# Substitutions in an antibody Fv directed at a bacterial ABM domain-containing protein

The target, a bacterial ABM domain-containing protein (residues without a prefix): MFRVIYEWRVPVDKMDEFQKVWRSTTDSIHHTVEGALGSFMLNSIEKPEKVLTIAKWRSRQDWELFWENSNPEKMQKMREIAERISVESFDEIEDRTKS

The starting Fv (heavy chain H: and light chain L:, each numbered sequentially): VH: QVQLVQSGAEVKKPGASVKVSCKASGYIKEMDAFHWVRQAPGQGLEWMGRIFFHNGRTKYAPRLQDRVTMTRDTSTSTVYMELSSLRSEDTAVYYCARGSLLLPRDDYWGQGTTVTVSS VL: DVVMTQSPLSLPVTLGQPASISCKSSQSFLDSDGGSFINWFQQRPGQSPRRLIYEVSRRDSGVPDRFSGSGSGTDFTLKISRVEAEDVGVYYCMQSLKNLWTFGQGTRLEIK

The two are predicted to dock like this:
């Protein structure tokens, strides 16, 4: 599995709005983009404006095509509320979490 | 920090080809795109196409698609634009520009390369 | 394909006065995309283009706050609140939808 971690700076008074927009954006991407398998969101306890969204993709190629084909436009409303600080991609080696 | 350094000025005859290089001196991130833009004397900016550095995939402006080829060399951090079957109207300054798909606040342009097509 | 139309094409301005440049797109950005892929460039004489604004209204690093961008749908505007002598040059709007760039014709800003 392929993972992408997006780091965001979200104003604290916009956090609820950001979550709503993220939920709508993630659902749209999951239903319309080949190989998109969803996302989850973390908000740092120690740095209240720091948010991570962690996406799951079937493959690196599916994620690359998403960006190349202007599918990042689906994330525009998130960018209107918050700043994307960094993006890093990962191969998932092993998941030993309980479901 | 990225700097884009382009190859020097070229003088060509009609019907020839030109190949302009653009070397990046800084770290190139995954999903960086390199665009080529030209500007004829006294004219506006014309987008020619772009190449993704990580996979070499290209898209070209339809007006130039039959004559333009873009390539990259990952070992030298260099992108190339080749324009064939040159005409006098191809006389222009040719710029390379780098943008990030992931972090669009980055904007880097080369110094430009003057290409003159004359008989 | 998308066409970006600027007006005016020539803009003489008195020093210290405001300036406004319009850019109209042949394709609406009102849907899911908005106008996040609208940029503004400045080209001073003899220099490479320099981006001033990206994503409609976000200023690039080092760009003075007298420059501002706005707009939505098909209509976008670059404003300079007080024109300075160093602002002379040609200004281009550009859309970057689907990683395909389309420039406007350019607006030449001159000091009267």
């Amino acid at each position: 599995m392929f993972r992408v971690i997006y780091e965001w700076r979200v104003p604290v008074d916009k956090m609820d709005e950001f979550q709503k927009v993220w939920r709508s954006t993630t659902d749209s991407i999951h239903h319309t983009v080949e190989g998109a398998l969803g996302s989850f969101m973390l908000n740092s306890i120690e740095k209240p404006e720091k948010v991570l969204t962690i996406a799951k993709w079937r493959s690196r190629q599916d994620w690359e095509l998403f960006w190349e084909n202007s599918n990042p436009e689906k994330m525009q409303k998130m960018r209107e509320i918050a700043e994307r600080i960094s993006v890093e991609s990962f191969d998932e080696i092993e998941d030993r979490t309980k479901s | 920090q990225v700097q884009l350094v382009q190859s020097g000025a070229e003088v060509k005859k009609p019907g020839a080809s030109v190949k302009v290089s653009c070397k990046a001196s800084g770290y190139i991130k995954e999903m960086d795109a390199f665009h080529w833009v030209r500007q004829a004397p006294g004219q506006g900016l014309e987008w020619m196409g772009r190449i993704f550095f990580h996979n070499g995939r290209t898209k070209y402006a339809p007006r130039l698609q039959d004559r333009v080829t873009m390539t990259r060399d990952t070992s030298t951090s260099t992108v190339y634009m080749e324009l064939s079957s040159l005409r006098s109207e191809d006389t222009a300054v040719y710029y390379c520009a780098r943008g990030s798909l992931l972090l669009p606040r980055d904007d880097y342009w080369g110094q430009g390369t003057t290409v003159t097509v004359s008989s | 394909d998308v066409v970006m139309t600027q007006s005016p094409l020539s803009l003489p301005v008195t020093l210290g006065q405001p300036a406004s440049i319009s850019c109209k797109s042949s394709q609406s950005f009102l849907d899911s995309d908005g106008g996040s892929f609208i940029n503004w460039f400045q080209q001073r004489p003899g220099q490479s283009p320099r981006r001033l604004i990206y994503e409609v209204s976000r200023r690039d690093s080092g760009v003075p706050d007298r420059f501002s961008g706005s707009g939505s749908g098909t209509d976008f505007t670059l404003k300079i609140s007080r024109v300075e002598a160093e602002d002379v040059g040609v200004y281009y709007c550009m859309q970057s939808l689907k990683n395909l760039w389309t420039f406007g014709q350019g607006t030449r800003l001159e000091i009267k």

All structures and binding outcomes described here were computed, and none was measured.

## H:F52K + H:R57F + H:R105N

In the starting design, the first baseline, H:F52 rested against target E68, H:R57 formed a salt bridge with it, and H:R105 grazed E83 and I85. With these substitutions, predicted affinity fell steeply. No reliable pose emerged. Losing the arginine–glutamate pair was a plausible cause, though its effect was not isolated.

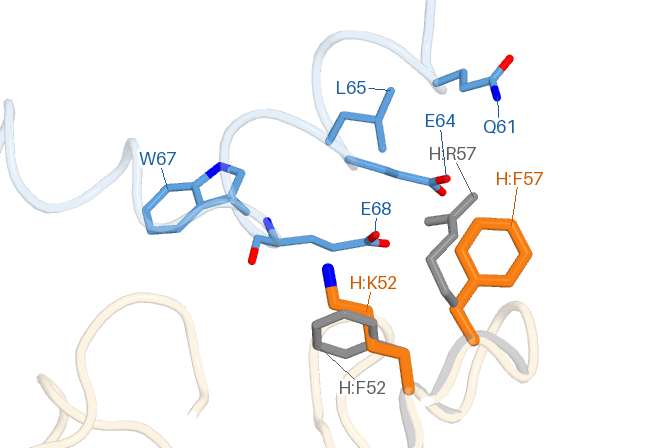
H:F52K and H:R57F overlaid on the baseline pose near E64, W67 and E68, with old side chains gray, new ones orange and target residues blue. In every panel, a dashed line is a polar contact in that particular model; the discussion ignores those that don't recur across predictions.

## H:L102R + L:D33Y + L:R58D

H:L102 nestled against W63, W67 and V87, its backbone hydrogen-bonded to R84. L:D33 brushed E73 and Q76, and L:R58 bonded to the R79 backbone. All told, the variant was predicted to bind far more weakly. It could not be placed with confidence, perhaps because arginine brought a charge into a hydrophobic patch.

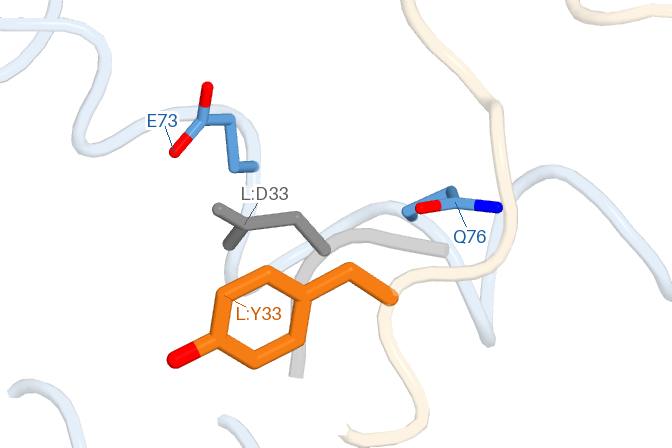
L:D33Y overlaid on the baseline pose beside E73 and Q76.

## H:R57M + H:L101H + L:F37W

H:R57 paired with E68, H:L101 lay against W67, and L:F37 covered P72 and E73. In silico, affinity declined sharply relative to the baseline. The binding geometry was uncertain. Methionine could not replace the salt bridge, and a polar histidine or bulky tryptophan may have added to the cost.

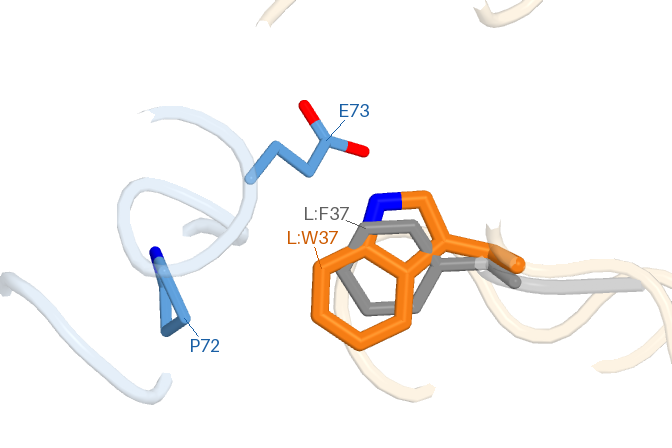
L:F37W superimposed on the baseline pose near P72 and E73.

## H:R57I + H:L102A + L:K98H

H:R57 bridged to E68, H:L102 contacted W63, W67 and V87, and L:K98 met S70 through packing and a backbone hydrogen bond. In this variant, modelled recognition of the target was much poorer. No dependable complex was obtained. Isoleucine lacked the charge for E68, and alanine was probably too short to cover the tryptophans.

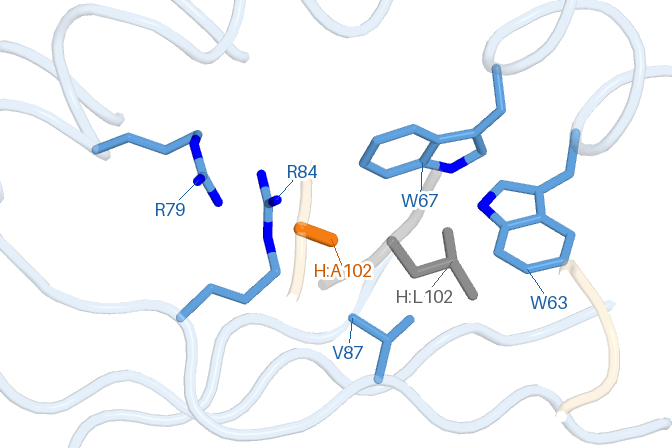
H:L102A overlaid on the baseline pose among W63, W67, R84 and V87.

## H:E30Y + H:F52L + H:H54K

H:E30 made a salt bridge with R60 and a hydrogen bond to S89. H:F52 leaned on E68, while H:H54 touched E64 and bonded to E68. With these substitutions, predicted affinity stayed about where it was, and the baseline was retained.

H:Y30 hydrogen-bonded to R60 and E64, lying against both and W63. H:L52 kept the E68 contact, but H:K54 found no steady partner. Elsewhere, H:K59 bonded to the E68 backbone and H:P104 left R79. Gains and losses apparently cancelled.

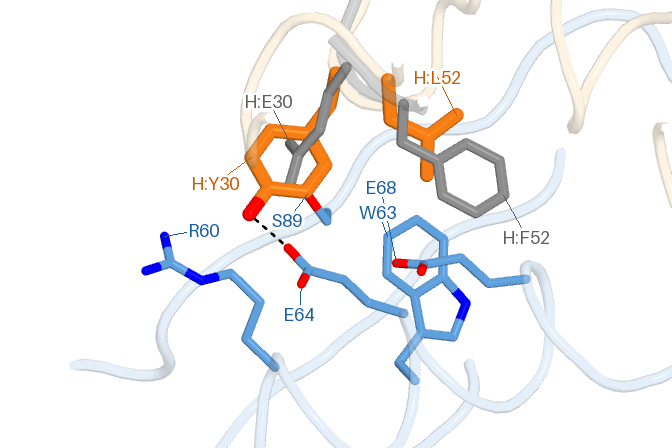
H:E30Y and H:F52L with R60, W63, E64, E68 and S89.

## H:E30T + H:L103Y

H:E30 engaged R60 and S89, and H:L103 lay across the strand residues R84 and S86. All told, the variant was predicted to bind more strongly, and it became the baseline.

H:T30 made no lasting contact, whereas H:Y103 stayed against S86 and hydrogen-bonded to the V87 backbone. Tyrosine can both cover a strand and satisfy its exposed peptide groups, which may explain the gain, although neither substitution was tested alone. L:R58 also came near the like-charged R79.

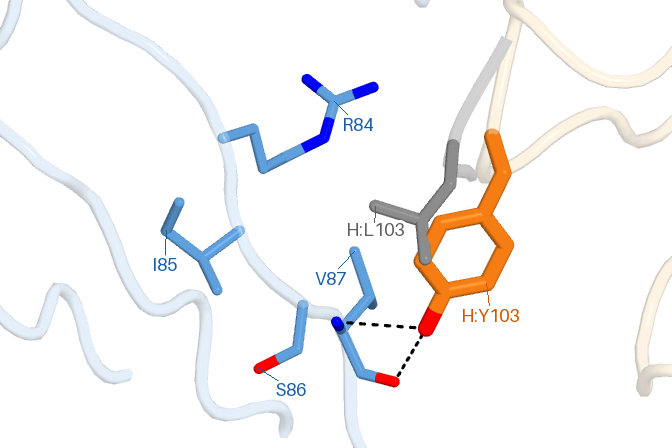
H:L103Y alongside R84, I85, S86 and V87.

## H:N55S + L:F37D + L:L97H

H:N55 hydrogen-bonded to E68, L:F37 rested on E73, and L:L97 only skimmed S70 and E73. In silico, affinity improved over the baseline, and all three substitutions were carried forward.

H:S55 preserved the bond to E68. L:D37 bonded to N71, while L:H97 bonded to the N71 backbone and lay against P72. Polar side chains seemed to suit this target loop. H:M31 gained contact with E68 and H:R57 with L65. Against this, H:H54 left E64, L:K98 lost its bond to S70, and L:E55 approached the like-charged E73.

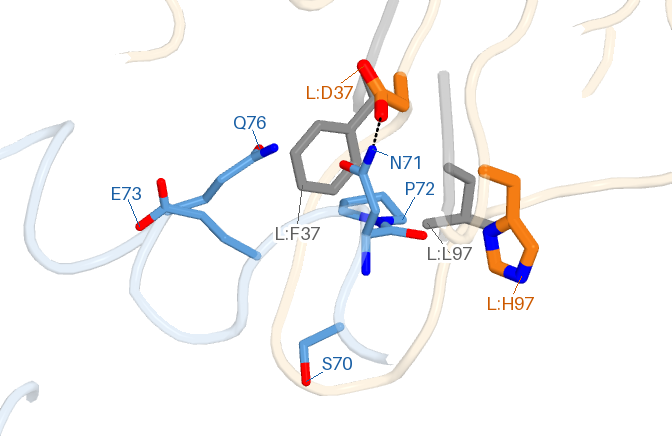
L:F37D and L:L97H beside S70, N71, P72 and E73.

## H:A33S + L:L30V + L:N99G

Neither H:A33 nor L:L30 touched the target consistently, and L:N99 merely grazed E68 and N71. In this variant, predicted recognition was much poorer. The new residues made no steady contacts, H:P104 parted from R79, and L:D33 lost its packing and salt bridge with K74. The effect was presumably indirect, perhaps through altered loop shape.

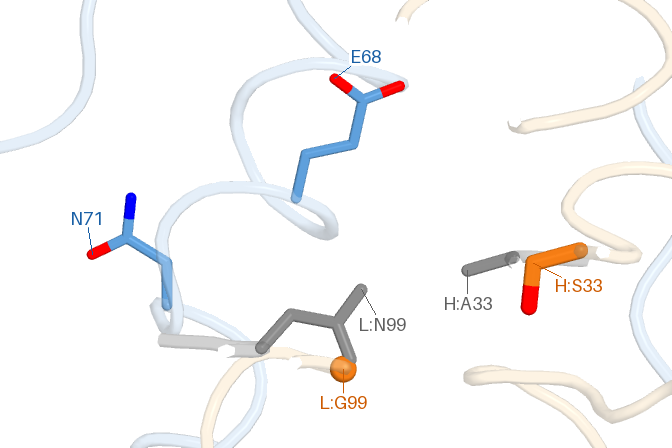
L:N99G and H:A33S with E68 and N71.

## H:L101F + L:D31E

H:L101 sat against W67, and L:D31 formed a salt bridge with K74. With these substitutions, computed affinity fell. H:F101 still met W67 and added a backbone bond to R84, and L:E55 reached Q76, but L:E31 bonded to N71 instead of K74. Keeping the charge had not kept the ion pair, whose loss, or the larger ring at H:101, may have been responsible.

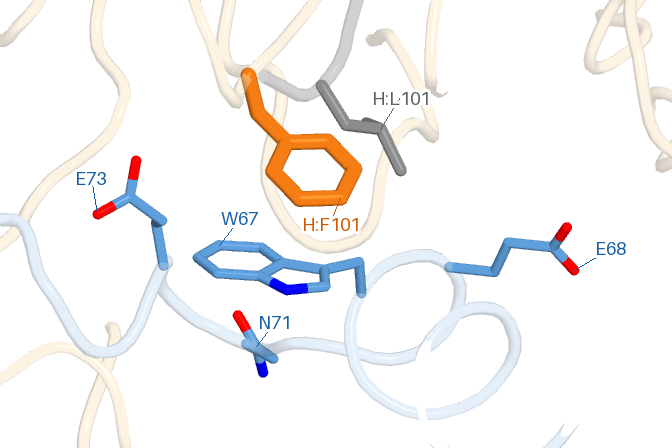
H:L101F near W67, E68, N71 and E73.

## L:G35L + L:S36H

The L:G35 backbone hydrogen-bonded to Q76, while L:S36 lightly touched P72 and Q76. All told, the variant was expected to bind more weakly. L:L35 exchanged that bond for packing, and L:H36 scarcely reached Q76. L:D33 no longer lay against K74, and L:D37 lost N71, suggesting that added bulk had disturbed CDR-L1.

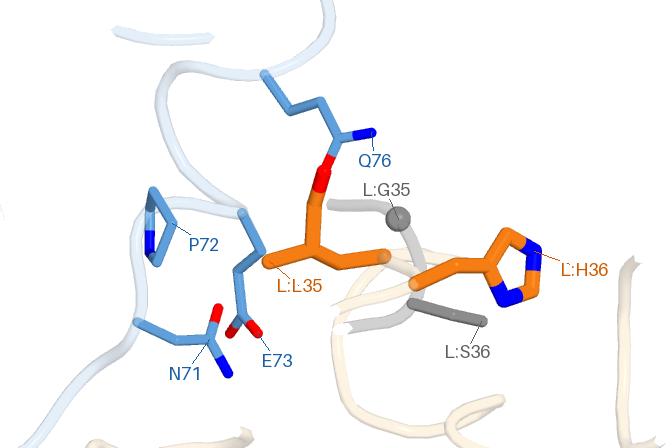
L:G35L and L:S36H beside N71, P72, E73 and Q76.

## H:R57F + H:P104Q + L:D33E

H:R57 now bridged both E64 and E68 and rested on L65. H:P104 contacted R79, and L:D33 paired with K74. In silico, affinity dropped far below that of the baseline. No trustworthy pose was found. As with earlier uncharged replacements of H:R57, the loss of its salt bridges was a likely contributor.

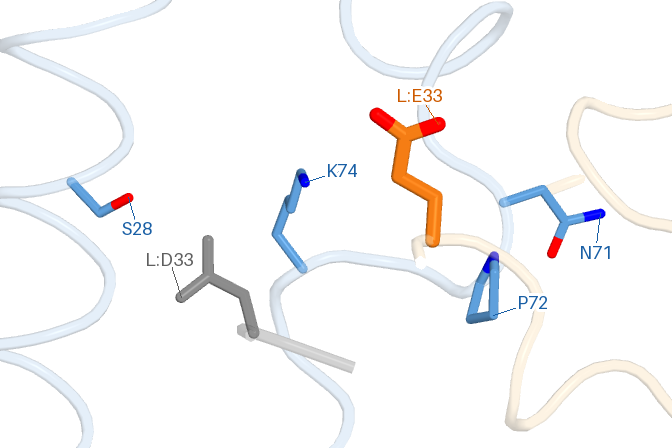
L:D33E overlaid on the baseline pose near N71, P72 and K74.

## H:L102E + H:Y103E

H:L102 occupied the patch formed by W63, W67 and V87, and H:Y103 engaged S86 and the V87 backbone. Modelled recognition was far poorer in this variant. H:E102 kept W67 and V87 but lost W63 and the bond to R84, while H:E103 only brushed I85. The H:P104–R79 and L:D37–N71 contacts also disappeared. Stripping water from carboxylates against a largely nonpolar surface was probably costly.

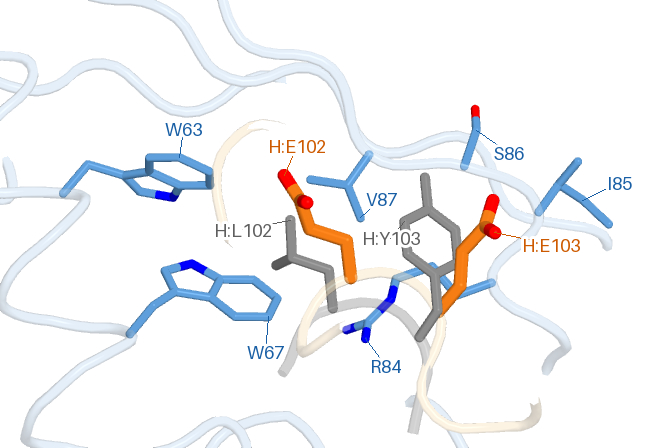
H:L102E and H:Y103E among W63, W67, I85, S86 and V87.

## H:R57K + H:L101H + L:D33T

H:R57 spanned E64, L65 and E68, H:L101 touched W67, and L:D33 paired with K74. With these substitutions, predicted affinity decreased.

The pose shifted. H:K57 bridged only E68, H:H101 met W67, S70 and N71, and L:T33 made a backbone bond with E73. H:R50 gained a salt bridge to E68, but H:Y103 lost S86 and V87. The new contacts apparently did not repay those surrendered at E64, K74 and the strand.

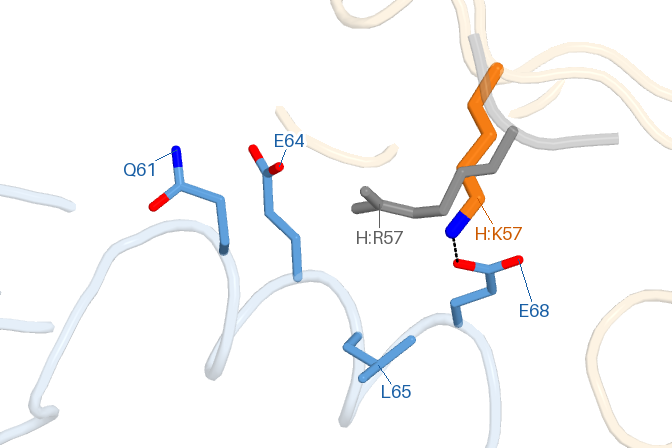
H:R57K with Q61, E64, L65 and E68.

## H:F52P + H:S55G + L:S32D

H:F52 pressed against E68, H:S55 hydrogen-bonded to it, and the L:S32 backbone bonded to K77. Overall, the variant was computed to bind much more weakly. Its placement was unresolved. Proline and glycine removed side chains that had held E68 and may also have reshaped CDR-H2.

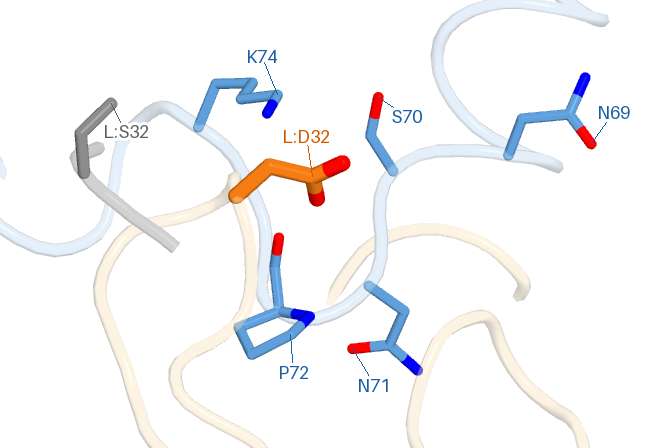
L:S32D superimposed on the baseline pose near S70, N71, P72 and K74.

## L:D31G + L:G35S + L:D37Y

L:D31 paired with K74, the L:G35 backbone bonded to Q76, and L:D37 bonded to N71. In silico, affinity declined relative to the baseline. L:G31 had no steady partner, L:S35 hardly touched Q76, and L:Y37 settled on E73. L:D33 moved from K74 to E73, and H:P104 left R79. Packing seemed a poor exchange for the polar network of CDR-L1.

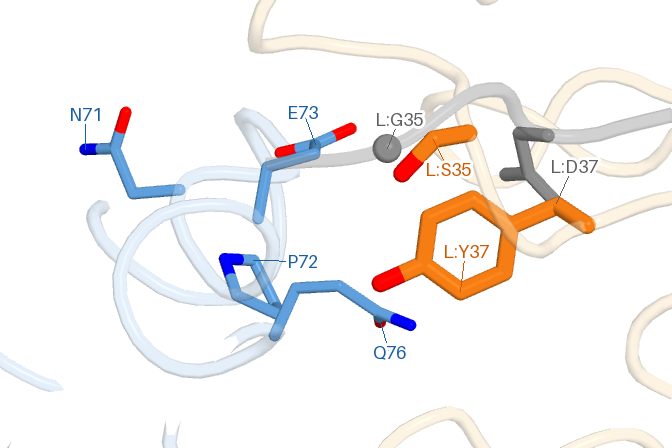
L:D37Y and L:G35S beside N71, P72, E73 and Q76.

## H:L101H + L:G35Q + L:R58N

H:L101 contacted W67, L:G35 bonded through its backbone to Q76, and L:R58 stood near the like-charged R79. In this variant, predicted recognition was much poorer.

H:H101 kept W67 and made a backbone bond to R84, L:Q35 lay on P72 and Q76, and L:N58 disengaged. H:R105 gained a salt bridge with E83, and L:H97 shifted its packing from P72 to N71. Lost L:D33–K74 packing and the broken L:D37–N71 bond may have mattered, but the contacts did not explain so large a drop.

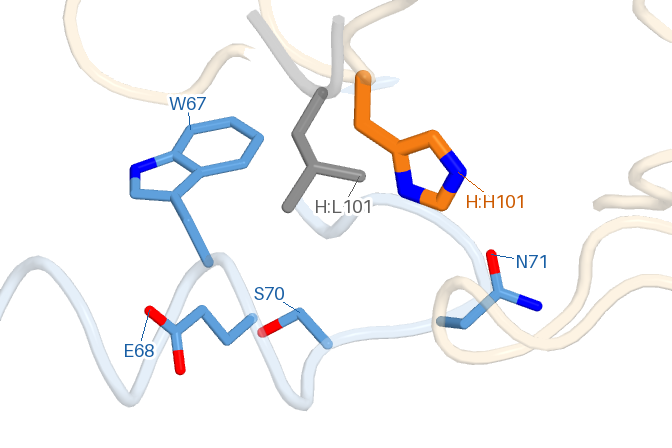
H:L101H near W67, E68, S70 and N71.

## H:F52T + L:G35A + L:N99V

H:F52 rested on E68, the L:G35 backbone bonded to Q76, and L:N99 brushed E68 and N71. With these substitutions, modelled affinity fell. H:T52 touched and hydrogen-bonded to E68, L:A35 met E73 and Q76, and L:V99 met N69. However, H:M31 lost W67 and L:D37 lost N71. Every replacement of L:G35 had forfeited its bond to Q76, suggesting that this loop conformation favored glycine.

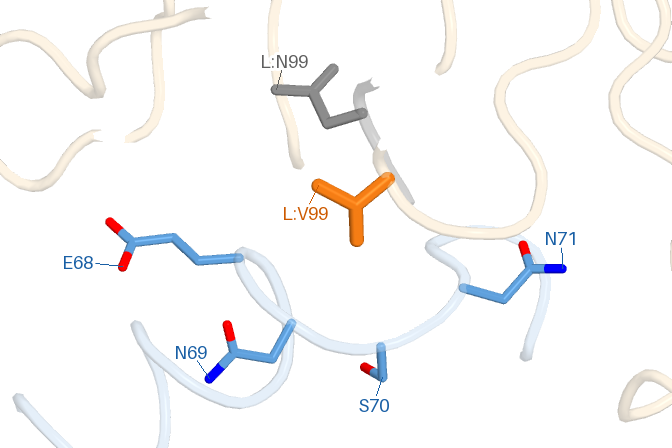
L:N99V with E68, N69, S70 and N71.

## H:K29F + H:F53H + H:D107Y

H:K29, H:F53 and H:D107, one in each heavy-chain CDR, had no steady contact with the target. All told, the variant was predicted to bind more strongly, and it became the baseline.

The new residues made no steady contacts either. H:H54, however, now lay against E64 and E68 and hydrogen-bonded to E68, while H:M31 and H:R57 gave up their packing on E68. The substitutions may have repositioned the loops, though their individual roles remained unknown.

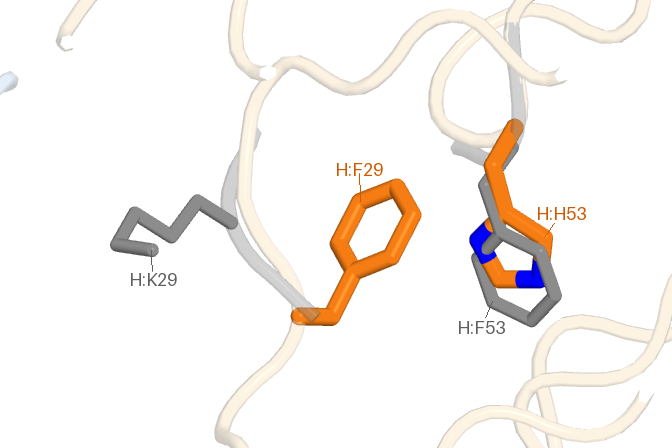
H:K29F and H:F53H, with no target residue close enough to be drawn.

## The resulting design

The best design carried H:K29F + H:E30T + H:F53H + H:N55S + H:L103Y + H:D107Y + L:F37D + L:L97H. It was predicted to bind far better than the starting Fv, with a confidently modelled interface.

Its sequence: VH: QVQLVQSGAEVKKPGASVKVSCKASGYIFTMDAFHWVRQAPGQGLEWMGRIFHHSGRTKYAPRLQDRVTMTRDTSTSTVYMELSSLRSEDTAVYYCARGSLLYPRDYYWGQGTTVTVSS VL: DVVMTQSPLSLPVTLGQPASISCKSSQSFLDSDGGSDINWFQQRPGQSPRRLIYEVSRRDSGVPDRFSGSGSGTDFTLKISRVEAEDVGVYYCMQSHKNLWTFGQGTRLEIK

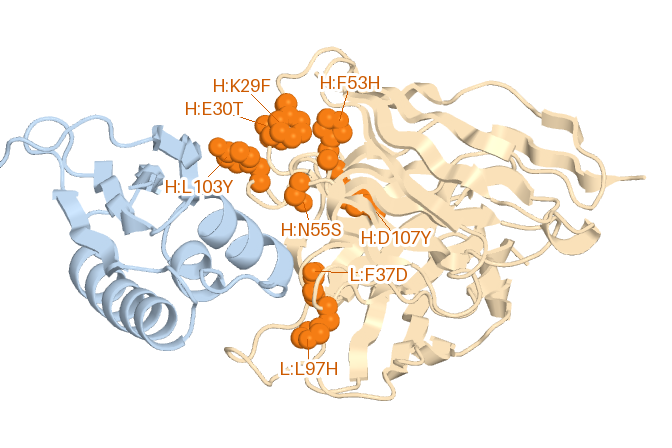
The whole final complex, with the target pale blue, the binder pale orange and side chains that differ from the start as orange spheres.

## What the predictions favored

At the hydrophobic patch of W63, W67 and V87, the predictions favored nonpolar, aliphatic side chains: H:M31, H:L101 and H:L102. Beside them, tyrosine at H:103 combined packing on the strand with a hydrogen bond to its backbone.

The acidic helix face at E64 and E68 was best matched by arginine at H:57, hydrogen-bond donors at H:54 and H:55, and a hydrophobic residue at H:52. The loop at N71 and P72 favored polar partners, L:D37 and L:H97, while L:E55 supplied a countercharge for R79.

The predictions disfavored removing H:R57, charging or shortening H:L102, placing a ring at H:101, and enlarging L:G35. Disturbing the CDR-L1 contacts with K74 and Q76 also accompanied weaker predicted binding, although these were not among the final design's steady contacts. Because substitutions always came in groups, these preferences were inferences, and residues with little or no direct contact could evidently shift predicted affinity in either direction.